Interviewer: What surface does the binder cover?

Designer: A stretch of strands and adjoining loops on a pectate lyase domain-containing protein from flowering plants. The 91-residue minibinder lays its first and fourth helices across it. Every structure and binding effect here is a computational prediction, not a measurement.

Interviewer: The target sequence is: MSTRCYDHPWWGRAEPIYVTTCPRHSKSKEGSISNLFFVHITSTSENGVFLSGSKGGLLSDLRFINLDLTYRRWTNNDGGLVDYRPGCQGLVKHNTAGIIMEHINGLVIDNVNMRWSDDPLRQWNDSLDFRSTTVNNISLLNFHSSLYKQ

The starting binder is: HHHSLTPEERITQQVRLGQVYLPLLKKLSDLRLKVEAGEDPETVAKAYEELVREFRAFRDDPIRRYGGEDDQIRFFAERLHLLREVMRQYQ

Predicted complex (target, then binder):
């Protein structure tokens, strides 16, 4: 599976995995999401995994098992806007990451490999990025990340 | 490309990633949030210096001799450097 950014300056269409409890409308009620398995995924994408619970609705008990994630830029779109939806922060300008995490209780990362085909320094904060203080119980089992090799 | 680790070395590396490196990543991310929010430069500078000391302890730990952590160390070091440059803009 591969994804690319088509809309400048939008990053939100290039995630290999996008999970959020943030409502589409600013006055809508948050839900919660739990017990999701993402298993045996191989992807090449311009953006990282996006996991964003909300203040009133956590993401809980997520499992990533046997993922092979390659991050590569091949469009000229600037990026840098992250869509948290109007029910949360809305559009926010910040760097992406291999996995963006916000409002999560329980994530197992088991046999996950991340690789950057290009130098990530200007647009990527980290392989794993904690975006709120409410990200807890993260487990790493056989996790590997590698920077661009020249 | 890379060399193989023994089973014992793999277990040790994964424990360090989960128990030492992951907390360092969380601290780096928390500090980045504070810098982006415009928190007091003196408080941020102290937290940055503490984070650098903790990173150096991770980097210089004798158990690192097993290898297999060089990318994590390079990644983190580059993020620290970038964060320092951002902090300069607010001072």
């Amino acid at each position: 599976m591969s994804t690319r950014c088509y809309d400048h300056p939008w990053w939100g269409r290039a995630e290999p995995i996008y999970v959020t409890t943030c409502p589409r409308h600013s006055k809508s009620k948050e839900g919660s999401i739990s017990n999701l398995f993402f298993v045996h995924i191989t992807s090449t994408s311009e953006n990282g995994v996006f996991l964003s619970g909300s203040k009133g609705g956590l993401l809980s008990d997520l499992r990533f098992i046997n993922l092979d994630l390659t991050y590569r830029r091949w469009t000229n779109n600037d990026g840098g806007l992250v869509d948290y939806r109007p029910g949360c922060q809305g559009l926010v300008k910040h760097n992406t990451a291999g996995i963006i995490m916000e409002h999560i209780n329980g994530l197992v990362i088991d046999n996950v490999n991340m690789r950057w085909s290009d130098d990530p320094l200007r647009q990527w904060n980290d392989s794993l990025d904690f975006r709120s203080t409410t990200v807890n119980n993260i487990s790493l089992l056989n996790f590997h990340s590698s920077l661009y090799k020249q | 490309h890379h060399h193989s680790l023994t089973p014992e070395e793999r277990i040790t590396q994964q424990v360090r990633l989960g128990q030492v490196y992951l907390p360092l990543l969380k601290k780096l991310s928390d500090l980045r949030l504070k810098v982006e929010a415009g928190e007091d430069p003196e408080t941020v500078a102290k937290a940055y210096e503490e984070l650098v000391r903790e990173f150096r302890a991770f980097r210089d730990d004798p158990i690192r001799r097993y290898g297999g952590e060089d990318d994590q160390i390079r990644f983190f070091a580059e993020r620290l450097h970038l964060l320092r440059e951002v902090m300069r803009q607010y001072q």

The first mutant changes the binder's Leu25 to Phe. What does that leucine touch?

Designer: From helix 1, it rests against the target's Asp126, Leu128 and Phe130. Computed binding drops sharply with the edit. No reliable pose emerges, so I can only infer that the ring fits poorly here.

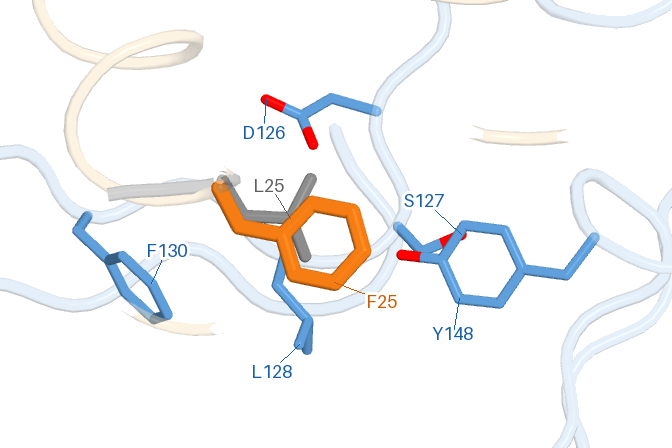
Leu25 to Phe near the target's Asp126, Leu128 and Phe130, with the old side chain gray, the new one orange and target residues blue. In every panel, a dashed line is a polar contact in that particular model; only those that persist from model to model count as bonds in the text.

Interviewer: What about Lys26 to Tyr?

Designer: That lysine lies against the target's Phe130 and hydrogen bonds to the backbone of Val135. The edit is expected to hurt, and the binder's placement becomes uncertain. A stiff ring may be unable to reach that backbone as lysine does.

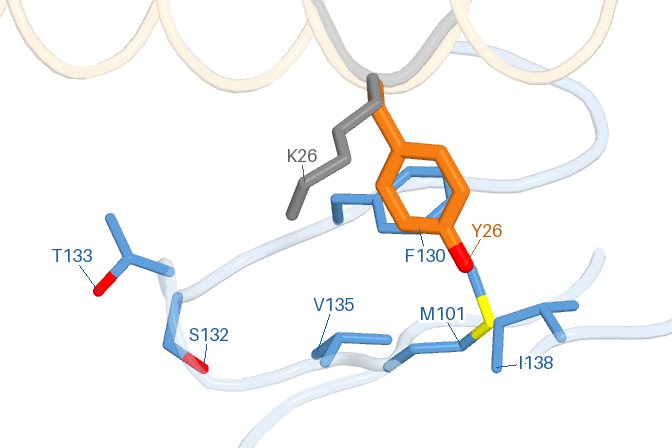
Lys26 to Tyr, overlaid on the earlier pose, near the target's Phe130 and Val135.

Interviewer: And Gln14 to Trp, Lys26 to Ser and Arg79 to Tyr together?

Designer: All three original residues hydrogen bond to the target's backbone: Gln14 at Asn142 and Phe143, Lys26 at Val135, and Arg79, from helix 4, at Leu121 and Trp124. The result is a large predicted loss, with no dependable pose. Losing several anchors could explain it, but I can't single out one edit.

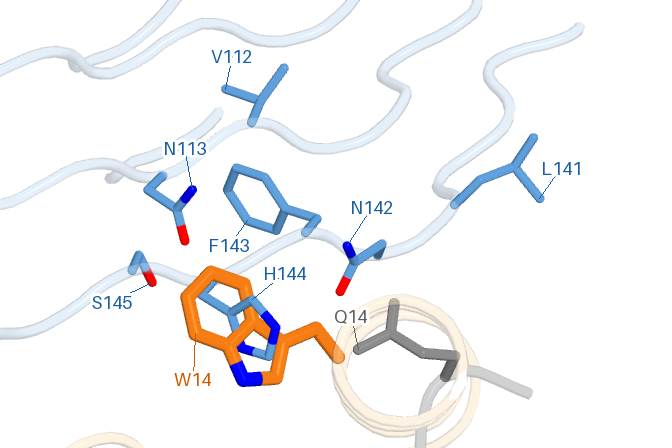
Gln14 to Trp, overlaid on the earlier pose, near the target's Asn142 and Phe143.

Interviewer: How does Lys26 to Val do alone?

Designer: It replaces the same link to the target's Phe130 and Val135, and computed binding goes far down. The model can't place this mutant with confidence. Valine is short, suits helices poorly and has no side-chain donor, any of which might matter.

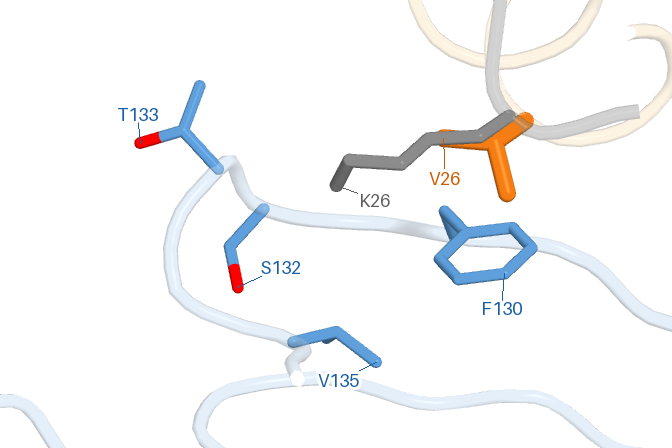
Lys26 to Val, overlaid on the earlier pose, near the target's Phe130 and Val135.

Interviewer: What happens with Glu78 to Thr, on helix 4?

Designer: The glutamate leans on the target's Leu121, in a loop. Predicted binding is about the same. Threonine keeps that contact, which suggests the charge isn't needed.

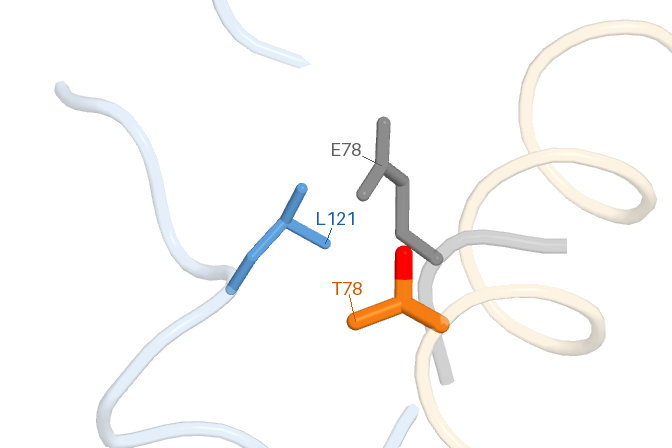
Glu78 to Thr beside the target's Leu121.

Interviewer: And Lys26 to Met?

Designer: Again the lysine touching the target's Phe130 and Val135 is replaced, and this is expected to hurt. There is no trustworthy pose. Methionine is similarly long and flexible, so I suspect the missing amino group matters, as it would for tyrosine and valine.

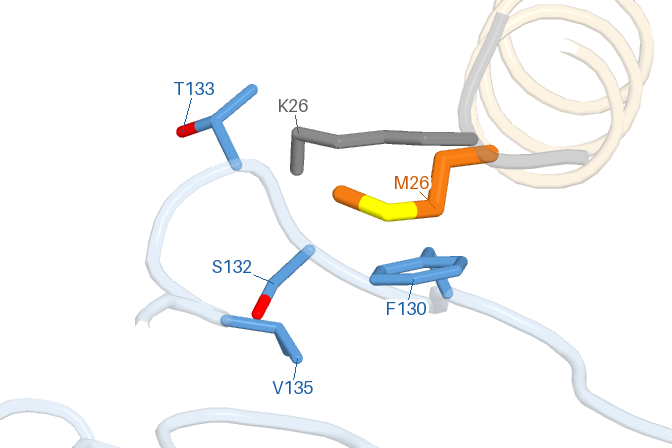
Lys26 to Met, overlaid on the earlier pose, near the target's Phe130 and Val135.

Interviewer: What does Leu82 to Trp do?

Designer: This helix 4 leucine has no consistent contact with the target. Computed binding hardly moves. Tryptophan finds no lasting partner either, though the binder's Arg74 now touches the target's Leu121. The starting binder remains the best design so far.

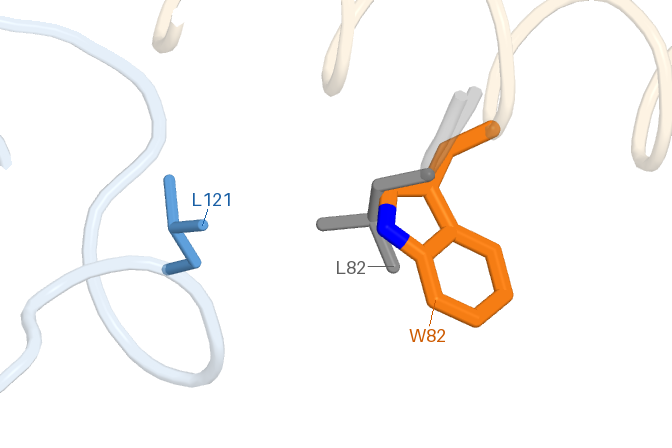
Leu82 to Trp with the target's Leu121.

Interviewer: How about Glu78 to His?

Designer: This is the glutamate resting on the target's Leu121. Computed binding goes up, making this the best design so far. Histidine keeps the contact and adds a hydrogen bond to Leu121's backbone. The binder's Arg79 also trades its bond to Trp124 for a salt bridge with Asp126. Either could help.

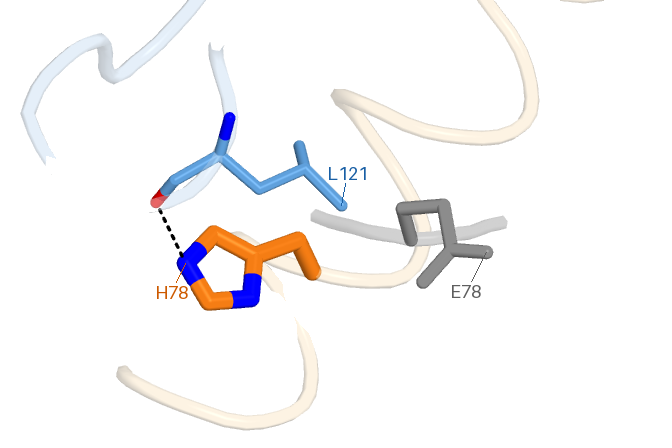
Glu78 to His beside the target's Leu121.

Interviewer: With His78 in place, what about Leu25 to Lys?

Designer: The leucine now touches the target's Leu128 and Phe130. The edit brings a predicted gain and is carried forward. Lysine forms a salt bridge with the target's Asp126, and the binder shifts, bringing its Asp30 against Thr133 and its Leu33 against Arg131. Pairing with that acid plausibly outweighs the lost hydrophobic packing.

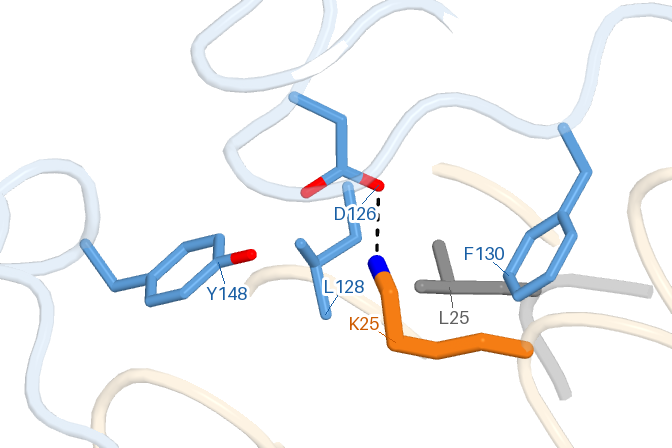
Leu25 to Lys near the target's Asp126, Leu128 and Phe130.

Interviewer: Then Gln14 to Glu, Gln72 to Asn and His78 to Phe?

Designer: Gln14 touches the target's Asn142 and bonds to the backbone of Phe143. Gln72, on helix 4, meets the target's Tyr148, while His78 has no stable contact in the shifted pose. Together the edits are expected to hurt badly. Without a credible pose, the cause stays open.

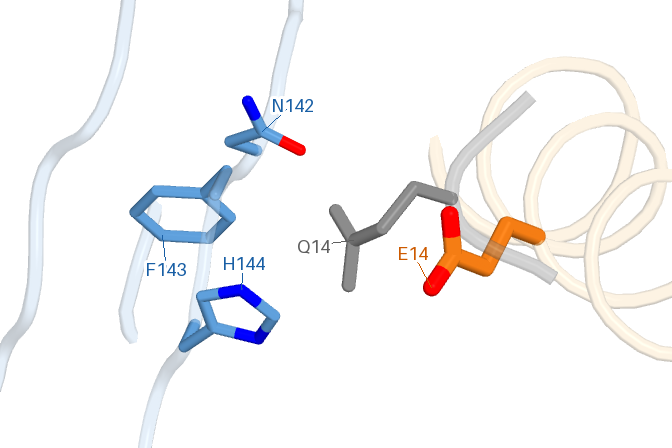
Gln14 to Glu near the target's Asn142, Phe143 and His144.

Interviewer: What about Phe75 to Gly?

Designer: That helix 4 ring sits against the target's Asp126 and Tyr148. Computed binding falls steeply, and no clear placement is found. Glycine removes the packing and may loosen the helix, which this design apparently can't absorb.

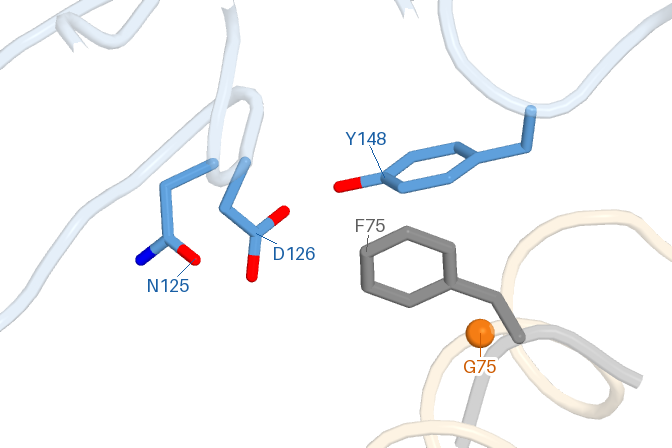
Phe75 to Gly, overlaid on the earlier pose, near the target's Asp126 and Tyr148.

Interviewer: And Leu22 to Val, Asp30 to Met and Gln72 to Asn?

Designer: Leu22 nestles among the target's Phe130, Ile138 and Leu140, Asp30 touches Thr133, and Gln72 touches Tyr148. The set is expected to help, and becomes the best design so far. The pose shifts again. Val22 keeps Ile138 and Leu140, while Met30 spreads over Phe130, Ser132 and Thr133. Asn72 hydrogen bonds to the backbone of Phe143 and Ser145, and to the serine's side chain. A small amide suits a strand edge, and methionine suits an aromatic neighbor, but no edit earns the credit alone.

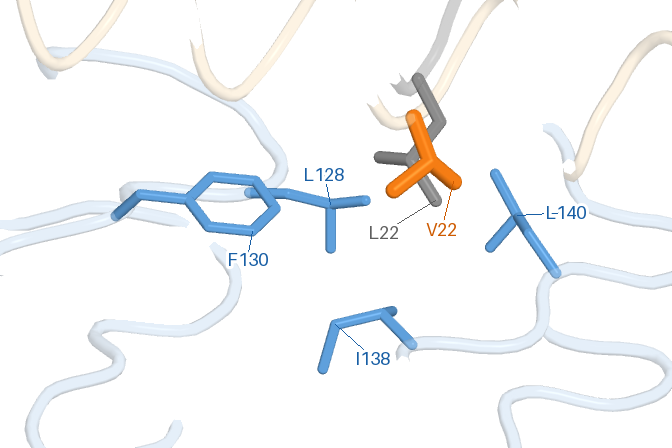
Leu22 to Val near the target's Phe130, Ile138 and Leu140.

Interviewer: From there, what about Gln14 to Glu, Lys46 to Ala and His78 to Phe?

Designer: Gln14 now touches the target's Leu141 and bonds to Asn142's backbone, and His78 rests on Leu147. Lys46, on helix 2, has no regular target contact. Predicted binding is essentially unchanged, so the edits aren't kept. Glu14 only grazes Leu141, and Phe78 meets Leu121. The binder's Gln13 takes over the bond to Asn142, perhaps compensating.

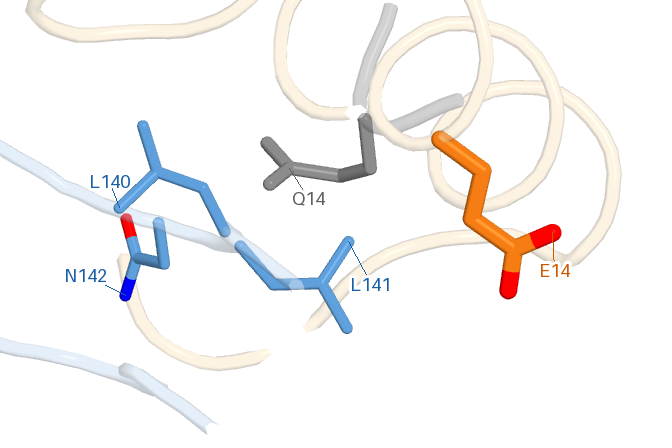
Gln14 to Glu near the target's Leu140, Leu141 and Asn142.

Interviewer: How does Lys25 to Phe fare?

Designer: The lysine now pairs with the target's Asp126, hydrogen bonds to Ser127 and lies along Phe130. Computed binding goes down. The ring packs against Leu128 and Phe130 but makes neither polar bond. Since lysine outranks both leucine and phenylalanine, I infer that charge is worth more here than hydrophobic bulk.

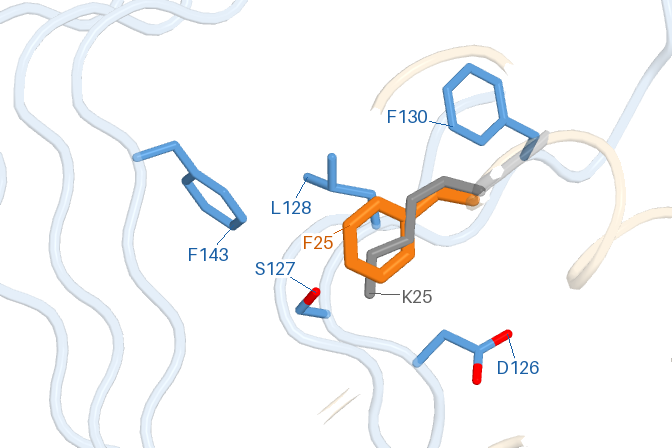
Lys25 to Phe near the target's Asp126, Ser127, Leu128 and Phe130.

Interviewer: And Leu17 to Met, Lys26 to Leu and Asp71 to Ser?

Designer: Leu17 only brushes the target's Leu140, Asn142 and Phe143, and Asp71 touches Ser146. Lys26 packs against Phe130 and hydrogen bonds to Asn136 and the backbone of Thr133 and Val135. The predicted loss is large, and the pose is unresolved. Earlier mutants make Lys26 the likeliest cause, though this one doesn't isolate it.

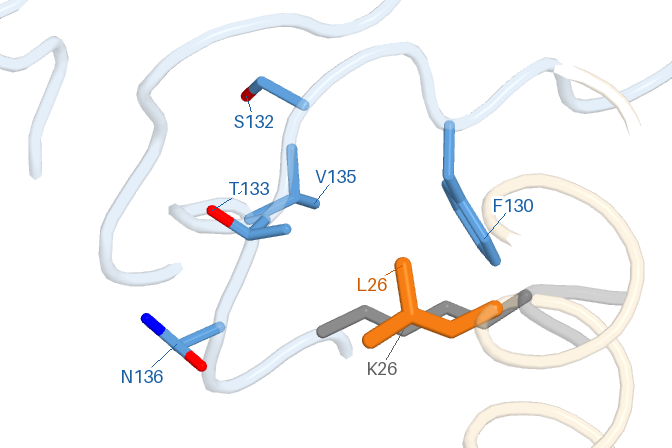
Lys26 to Leu, overlaid on the earlier pose, near the target's Phe130, Thr133, Val135 and Asn136.

Interviewer: What about Phe75 to Gly in the current design?

Designer: The ring now contacts the target's Trp116, Asp126, Ser127, Ser145 and Leu147. This time computed binding stays about level, and the edit isn't kept. Glycine scarcely reaches Leu147 and Tyr148, while the binder's Arg74 and His78 settle against Tyr148. The contacts don't fully explain this tolerance; perhaps the three edits adopted since hold the binder in place.

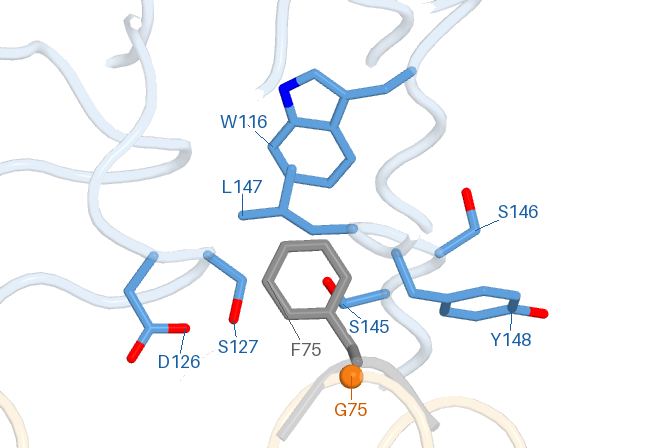
Phe75 to Gly near the target's Trp116, Asp126, Ser145 and Leu147.

Interviewer: Which design comes out best overall?

Designer: The one carrying Leu22 to Val, Leu25 to Lys, Asp30 to Met, Gln72 to Asn and Glu78 to His. Its predicted binding is far better than the starting binder's, and its interface is modelled with confidence.

Its sequence is: HHHSLTPEERITQQVRLGQVYVPLKKKLSMLRLKVEAGEDPETVAKAYEELVREFRAFRDDPIRRYGGEDDNIRFFAHRLHLLREVMRQYQ

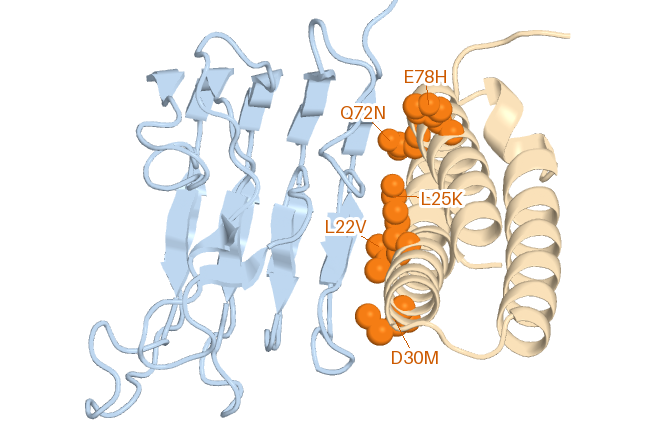
The whole final complex, with the target pale blue, the binder pale orange and side chains that differ from the start as orange spheres.

Interviewer: So what does this target want from a binder?

Designer: The predictions favor polar anchors around a hydrophobic patch. On helix 1, that means Lys25 to pair with the target's Asp126, and Lys26 to cross Phe130 and bond to the loop at Thr133, Val135 and Asn136. Nonpolar Val22 and Met30 cover the patch of Phe130, Ile138 and Leu140, while Asn72 on helix 4 bonds to the strand at Phe143 and Ser145, though those three are supported only as a set.

Histidine is favored at binder position 78, although its partners change with the pose. Phe75 is worth keeping, since its removal is costly in one design and merely neutral in another. Extra bulk at position 82 offers no predicted benefit. Above all, the predictions argue against phenylalanine at position 25 and against giving up the lysine at 26.